User: The target is an ABM domain-containing protein.

Target sequence: MDVSVYTLGIWLVKPGHEDDFVKAWKDMADRTHKDYPGGRGLLMRDRDVPNRFISTGPWASLEQVEQWRASAAFTEGLASVRDIIEHFEPHTLDEAATIG

Starting nanobody, numbered sequentially along the chain: QVQLVESGGGLVQAGGSLRLSCTASGRTFSIYSMAWFRQAPGKEREFLATVIWSGGRAYYMDSVKGRFTISRDKGKNTVYLQMDSLKPEDTAVYYCTAIDESSLYKQYWGQGTQVTVSS

Structure prediction before any mutation:
Amino acid sequence: MDVSVYTLGIWLVKPGHEDDFVKAWKDMADRTHKDYPGGRGLLMRDRDVPNRFISTGPWASLEQVEQWRASAAFTEGLASVRDIIEHFEPHTLDEAATIG
Amino acid sequence: QVQLVESGGGLVQAGGSLRLSCTASGRTFSIYSMAWFRQAPGKEREFLATVIWSGGRAYYMDSVKGRFTISRDKGKNTVYLQMDSLKPEDTAVYYCTAIDESSLYKQYWGQGTQVTVSS
Repeated sequence: MDVSVYTLGIWLVKPGHEDDFVKAWKDMADRTHKDYPGGRGLLMRDRDVPNRFISTGPWASLEQVEQWRASAAFTEGLASVRDIIEHFEPHTLDEAATIG
Repeated sequence: QVQLVESGGGLVQAGGSLRLSCTASGRTFSIYSMAWFRQAPGKEREFLATVIWSGGRAYYMDSVKGRFTISRDKGKNTVYLQMDSLKPEDTAVYYCTAIDESSLYKQYWGQGTQVTVSS
């Protein structure tokens, strides 16, 4: 898959709800993958702030990201976690540089 | 706590135009995006167009691209849908939505406004 754009989410989860959050995030991501089968999505947990998570995923186009953010997969997925998170910060990103 | 009020619907002949408006109001909100959906009788609700609030970038579904234009007025917290070259197939209840940053991206829905396109 050619990658044009990345999404990134910064999540602050209510303490004690981290395992529930991981499960709900995976369900949301699986739903998204059915509609936009593409690159590998990843959810990472901050080692120093145990209730902070970062999600990221590559996308083929900005159009697909914008379509997804208007979709039920996004809006209902986000609704499913709203009661167990304190903060959510979404980003849509272009690659600025690479190394290696 | 965002309330959305649509207006501008009505009866129009095929080939005609209508402009829908939707104003967001309430306490302590920050719009991330606003969008339009429609639902014809017996059919599922259909996404039409969205606009990202900060930059104004719009995205349209193919079914309305070139005929419908979404725009926003940040100062009035209002989104518009200019509908041109209307067809009987566009007959539906049109709904406004908003995604609010300050409520953890909760999606709010308006009550809808009827658009009827006669042949």

All structures, and all verdicts on whether binding rises, falls or holds, are computed rather than measured.

Is Tyr105→Met expected to increase the binder's affinity for the target?

Model: No; a large decrease is expected. Tyr105, in the binder's CDR3, rests against target Leu78, Phe88 and Pro90 and makes a backbone hydrogen bond to target Arg82. With methionine, no reliable bound arrangement emerges. A thin, flexible chain probably cannot cover this hydrophobic patch as a ring does.

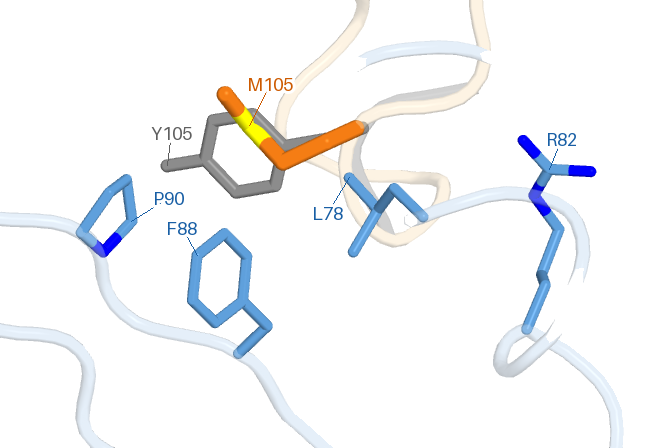
Tyr105→Met, with the old side chain grey, the new one orange, and target Leu78, Arg82, Phe88 and Pro90 blue. In every panel, a dashed line is a polar contact in that particular model; the text follows the consensus of the predictions, so the two can differ.

User: Is predicted binding better after Lys106→Gln, or not?

Model: Better, yes. Lys106 in CDR3 lies against target Arg82, whereas glutamine only grazes it, so relief of repulsion between positive charges is a plausible cause. Binder Tyr59 gains a hydrogen bond to target Glu66, and binder Tyr32 and Ile99 meet target Ala70, though some contacts go, including Tyr105's backbone hydrogen bond. Gln106 is carried forward.

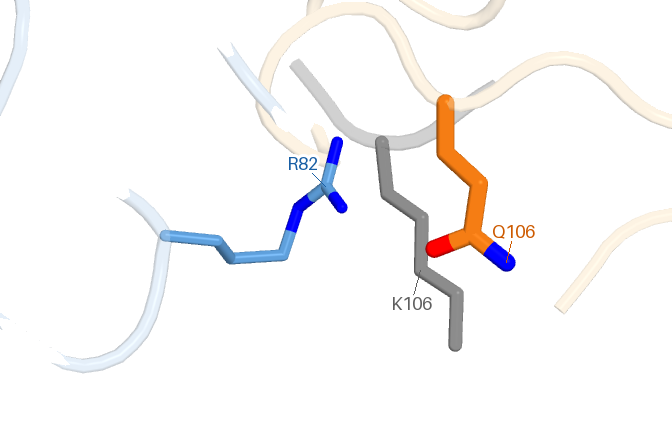
Lys106→Gln beside target Arg82.

User: Could you say whether Tyr105→Trp is favourable for binding?

Model: It is predicted to be about neutral. In the best design so far, Tyr105 touches target Phe74 and Leu78. The larger tryptophan spans target Arg69, Phe74, Phe88 and Pro90 and restores the backbone hydrogen bond to Arg82. However, binder Leu104 leaves target Leu78 and Phe88, so the neighbours may simply be trading surface. Tyrosine stays.

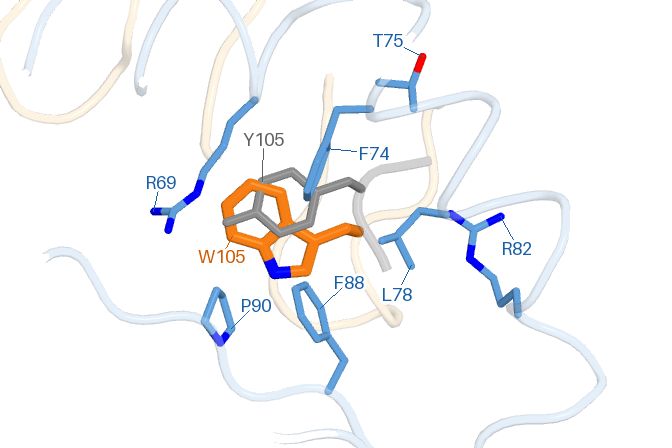
Tyr105→Trp among target Arg69, Phe74, Leu78, Arg82, Phe88 and Pro90.

User: Is Gly55→Asn + Tyr105→Trp neutral as far as binding goes?

Model: No, it is predicted to be beneficial. Gly55 in CDR2 has no lasting target contact, while asparagine's amide hydrogen-bonds to target Glu66. Tryptophan makes the same contacts as in the previous candidate. Since it changes little alone, the gain points to Asn55, at least alongside Trp105. Both mutations are kept.

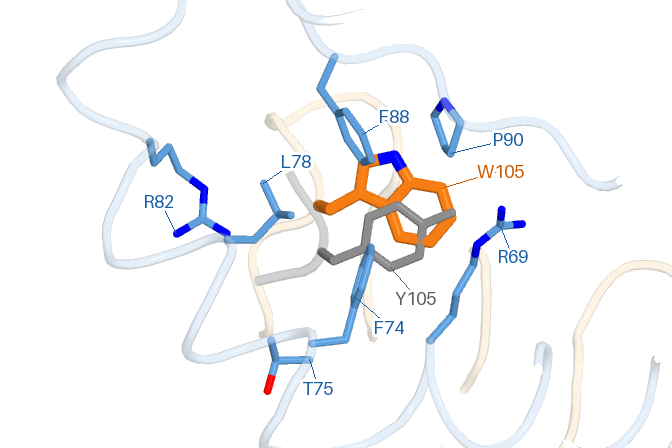
Tyr105→Trp, one mutation of the pair, with target Arg69, Phe74, Arg82, Phe88 and Pro90.

User: Is Ser33→Ala + Gln106→Glu expected to increase affinity?

Model: No; little change is expected. Position 33 in CDR1 skims target Ala70 with either side chain. Gln106 now rests on target Arg82, and glutamate only brushes it, forming no salt bridge despite the opposite charge. Binder Trp105 gains a hydrogen bond to the backbone of target Arg69 but loses its bond to Arg82. The pair is not adopted.

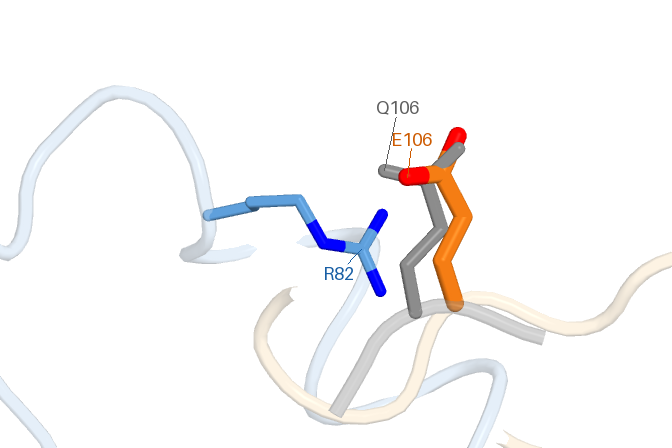
Gln106→Glu next to target Arg82.

User: Is binding better after Ile52→Arg, or not?

Model: It is predicted to be far worse. Ile52 in CDR2 sits against target Glu66, and arginine turns that contact into a salt bridge. But binder Asn55, Arg57 and Tyr59 all lose their polar bonds to the same glutamate. The newcomer seems to displace a network worth more than its own charge pair.

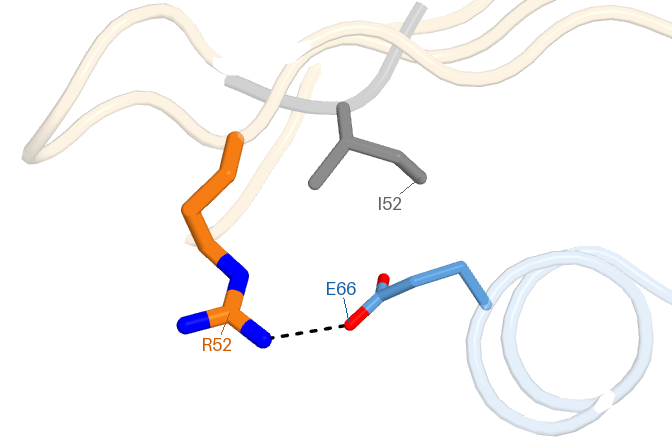
Ile52→Arg with target Glu66.

User: Would Trp105→Val + Gln107→Thr be a favourable change?

Model: No, it is predicted to be strongly unfavourable. In CDR3, Trp105 covers target Arg69, Phe74, Phe88 and Pro90, while Gln107 hardly reaches target Thr75. The candidate cannot be placed on the target with confidence. Losing the large ring is the likelier cause, given the methionine result, but the mutations are not separated.

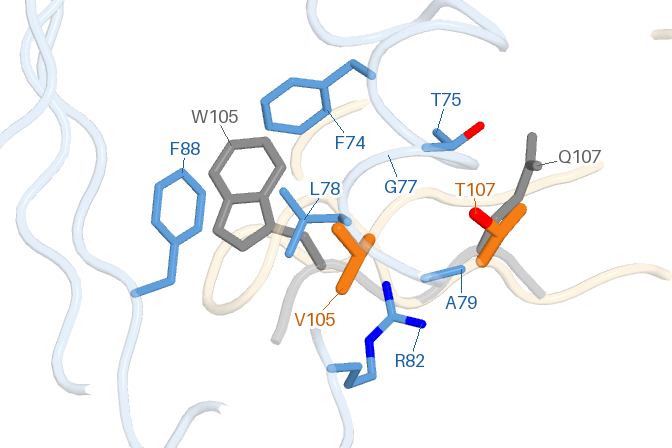
Trp105→Val + Gln107→Thr, overlaid on the earlier design's pose, near target Phe74, Thr75, Leu78, Arg82 and Phe88.

User: Is Thr50→Asn neutral for binding?

Model: Yes, it is predicted to be roughly neutral. Both small polar side chains make only glancing contact with target Ala70, which suggests that this CDR2 position contributes little with either. Threonine is retained.

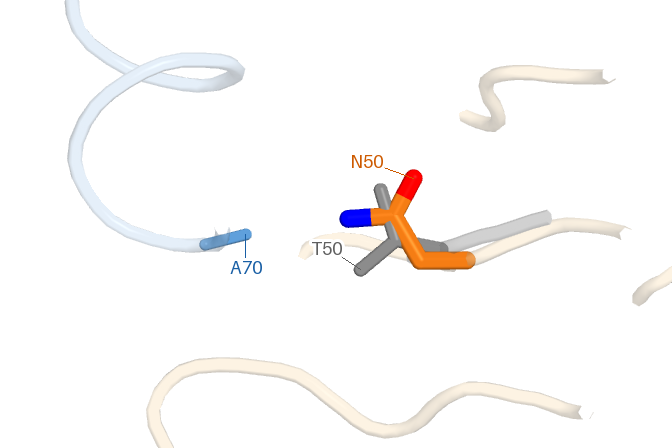
Thr50→Asn near target Ala70.

User: Is Ser33→Tyr expected to raise affinity?

Model: No; a large drop is expected. Where serine scarcely meets target Ala70, tyrosine presses on Arg69 and Ala70 and hydrogen-bonds to their backbone. Meanwhile binder Ile99 loses target Ala70 and Thr75, and binder Asn55 loses its bond to target Glu66. The bulky ring probably gains its contacts by pushing others out of place.

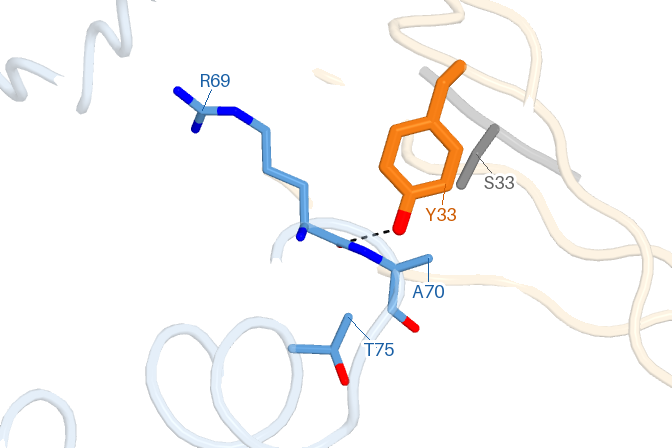
Ser33→Tyr with target Arg69, Ala70 and Thr75.

User: Does binding improve after Tyr59→Arg, or not?

Model: It does not; the prediction is much worse. Tyr59 in CDR2 lies along Glu63, Glu66 and Gln67 of a target helix and hydrogen-bonds to Glu66. Arginine might seem suited to this acidic surface, yet it holds no stable contact. The ring's shape and hydroxyl appear to matter more than complementary charge.

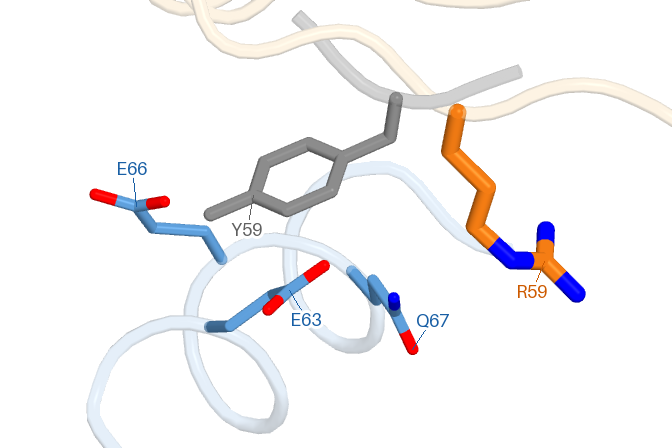
Tyr59→Arg alongside target Glu63, Glu66 and Gln67.

User: Could you say whether Arg57→Lys is favourable?

Model: No, the computed effect is unfavourable. Arg57 in CDR2 forms a salt bridge with target Glu66, while lysine finds no steady partner. Binder Asn55 and Tyr59 also lose their hydrogen bonds to Glu66, although binder Tyr32 gains bonds to target Glu66 and Arg69. Charge alone seems insufficient without arginine's reach and its flat, multiply hydrogen-bonding tip.

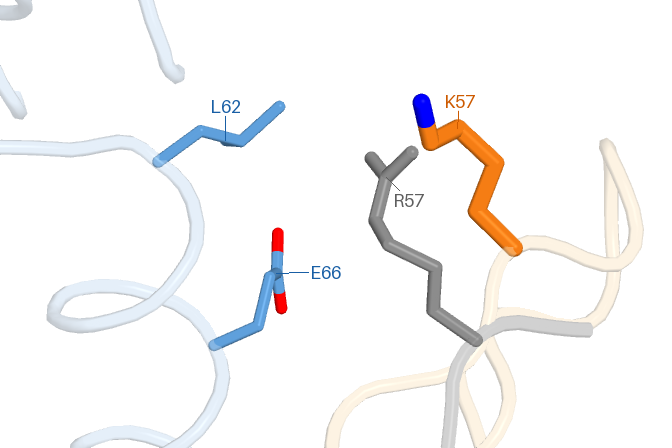
Arg57→Lys with target Leu62 and Glu66.

User: Is Trp105→Glu a neutral change?

Model: No, it is predicted to be highly detrimental. Tryptophan's broad contact with target Arg69, Phe74, Phe88 and Pro90 gives way to a complex with no dependable geometry. Even with target arginines nearby, a carboxylate is probably costly to bury in this largely nonpolar patch, and the ring is again missing.

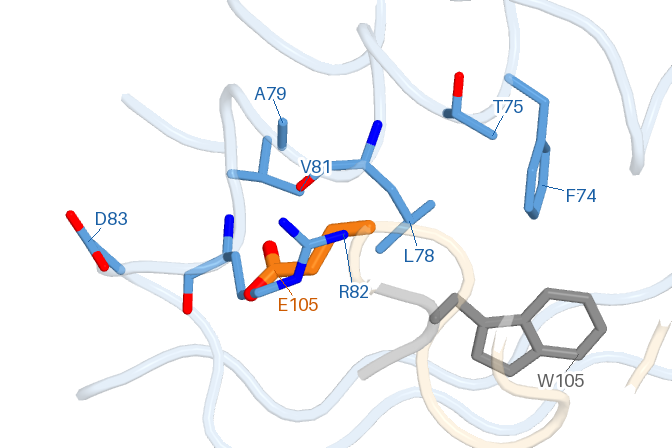
Trp105→Glu, superimposed on the earlier design's pose, near target Phe74, Thr75, Leu78 and Arg82.

User: Is Ile99→Thr + Trp105→Tyr expected to increase affinity?

Model: No; a steep decrease is expected. Ile99 in CDR3 nestles against target Ala70 and Thr75, whereas the smaller, more polar threonine just brushes Thr75. Tyrosine touches target Phe74, Leu78 and Pro90 but lacks tryptophan's contacts with Arg69, Arg82 and Phe88. The two rings perform similarly in an earlier background, which casts suspicion on Thr99 without isolating it.

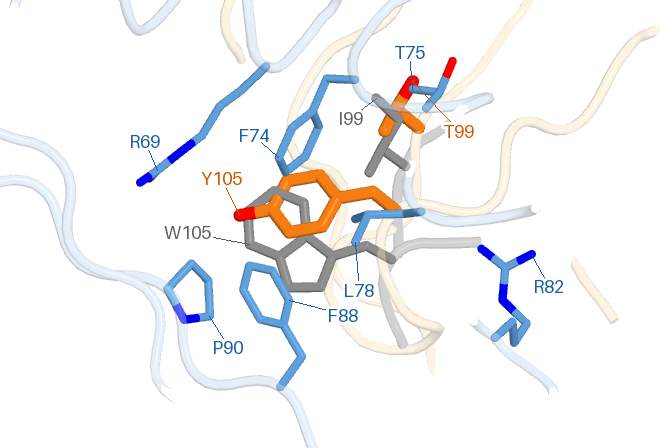
Ile99→Thr + Trp105→Tyr among target Arg69, Phe74, Thr75, Leu78, Phe88 and Pro90.

User: Is binding better after Ile52→Asn + Tyr59→Arg, or not?

Model: Modelled binding is far worse. Both original CDR2 residues lean on target Glu66, with Tyr59 also hydrogen-bonding to it, and without them no convincing binding mode appears. Arg59 is very damaging by itself, so this candidate says little about Asn52.

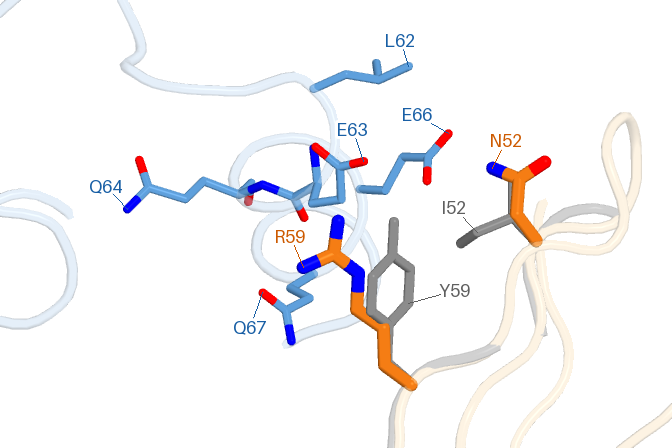
Ile52→Asn + Tyr59→Arg, laid over the earlier design's pose, by target Leu62, Glu63, Glu66 and Gln67.

User: Is Arg57→Pro favourable for binding the target?

Model: No, it is predicted to be unfavourable. Proline gives up the salt bridge to target Glu66 and makes no lasting contact, and binder Asn55 and Tyr59 again lose their hydrogen bonds. The shifts match those with lysine, so the missing arginine is a likelier explanation than proline's rigid backbone.

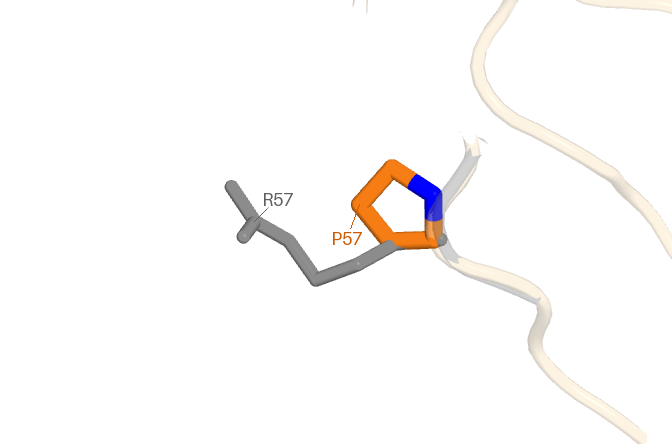
Arg57→Pro, with the old binder laid onto the new pose and no target residue near enough to draw.

User: Is Ser33→Ala alone neutral as far as binding goes?

Model: No, a benefit is predicted. Alanine, like serine, only skims target Ala70, so its own contact does not explain the gain. Removing the hydroxyl may let neighbours settle: binder Tyr32 meets target Ala70 and binder Trp105 hydrogen-bonds to the backbone of target Arg69, though binder Leu104 leaves target His87. Trp105 also keeps the bond to target Arg82 that it loses when Glu106 accompanies Ala33, and that glutamate appears to cancel the benefit. Ala33 is carried forward.

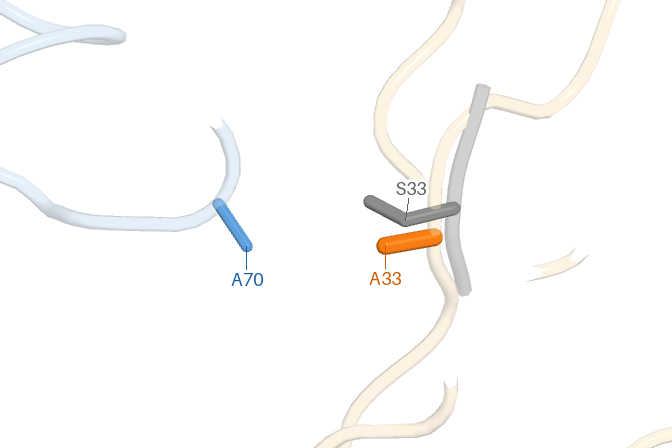
Ser33→Ala beside target Ala70.

User: Is Leu104→Pro expected to strengthen binding?

Model: No; a large loss is expected. Leu104 in CDR3 fits against target Arg82 and Ile85 and makes a backbone hydrogen bond to Arg82. With proline, the binder's placement becomes uncertain. Proline is shorter, restricts the backbone and lacks an amide hydrogen, so it may distort the stretch that also presents Trp105.

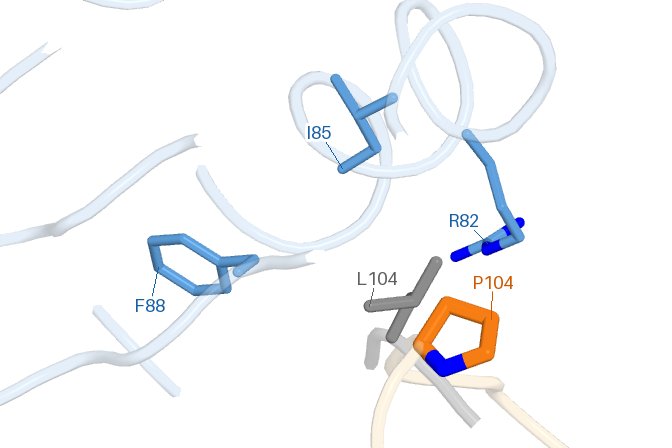
Leu104→Pro, overlaid on the earlier design's pose, with target Arg82, Ile85 and Phe88.

User: Is binding better after Tyr32→Asp + Ile99→Val, or not?

Model: It is computed to be much worse. Tyr32 in CDR1 covers target Arg69 and Ala70, and binder Ile99 meets Ala70 and Thr75 of the target. The candidate has no trustworthy docked position. Both mutations remove nonpolar surface around Ala70 and one adds a charge, which may explain the loss, but neither can be blamed individually.

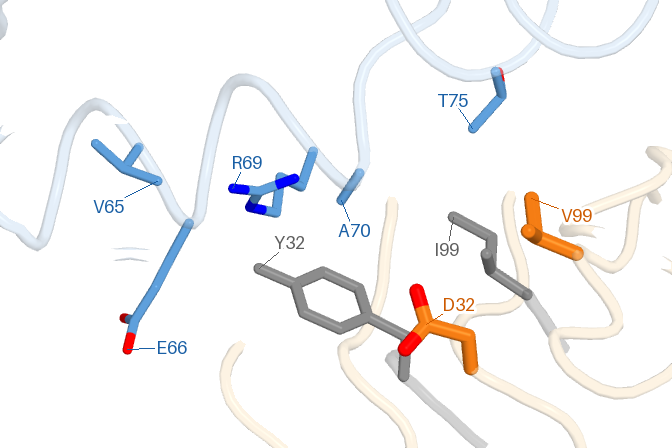
Tyr32→Asp + Ile99→Val near target Val65, Glu66, Arg69, Ala70 and Thr75.

User: Which design is best overall?

Model: The one carrying Ser33→Ala + Gly55→Asn + Tyr105→Trp + Lys106→Gln. It is predicted to bind far better than the starting nanobody, and its interface is modelled with confidence.

Final sequence: QVQLVESGGGLVQAGGSLRLSCTASGRTFSIYAMAWFRQAPGKEREFLATVIWSNGRAYYMDSVKGRFTISRDKGKNTVYLQMDSLKPEDTAVYYCTAIDESSLWQQYWGQGTQVTVSS

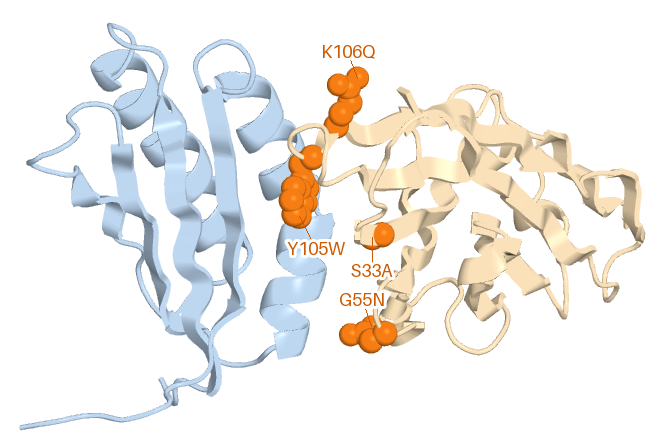
The whole final complex, with the target pale blue, the binder pale orange and the side chains that differ from the start as orange spheres.

User: What does this target want from a binder?

Model: The predictions favour two anchors with a close fit between them. One is a CDR2 network around target Glu66: nonpolar Ile52 against it, Asn55 and Tyr59 as hydrogen-bond donors, and Arg57 as its salt-bridge partner. The other is in CDR3, with an aromatic ring at 105, tryptophan in the best design, over target Phe74, Leu78, Phe88 and Pro90, and Leu104 against target Arg82 and Ile85. Between them, binder Tyr32 and Ile99 supply aromatic and aliphatic surface around target Ala70. A small alanine is preferred at binder position 33, and uncharged glutamine at 106.

On the binder, the predictions argue against non-aromatic residues at 105, proline at 104, a bulky ring at 33, and replacing Arg57, even with lysine. They also disfavour arginine at 52 or 59, however acidic the facing helix: a new charge pair or hydrogen bond is unlikely to help if it breaks up the network around target Glu66.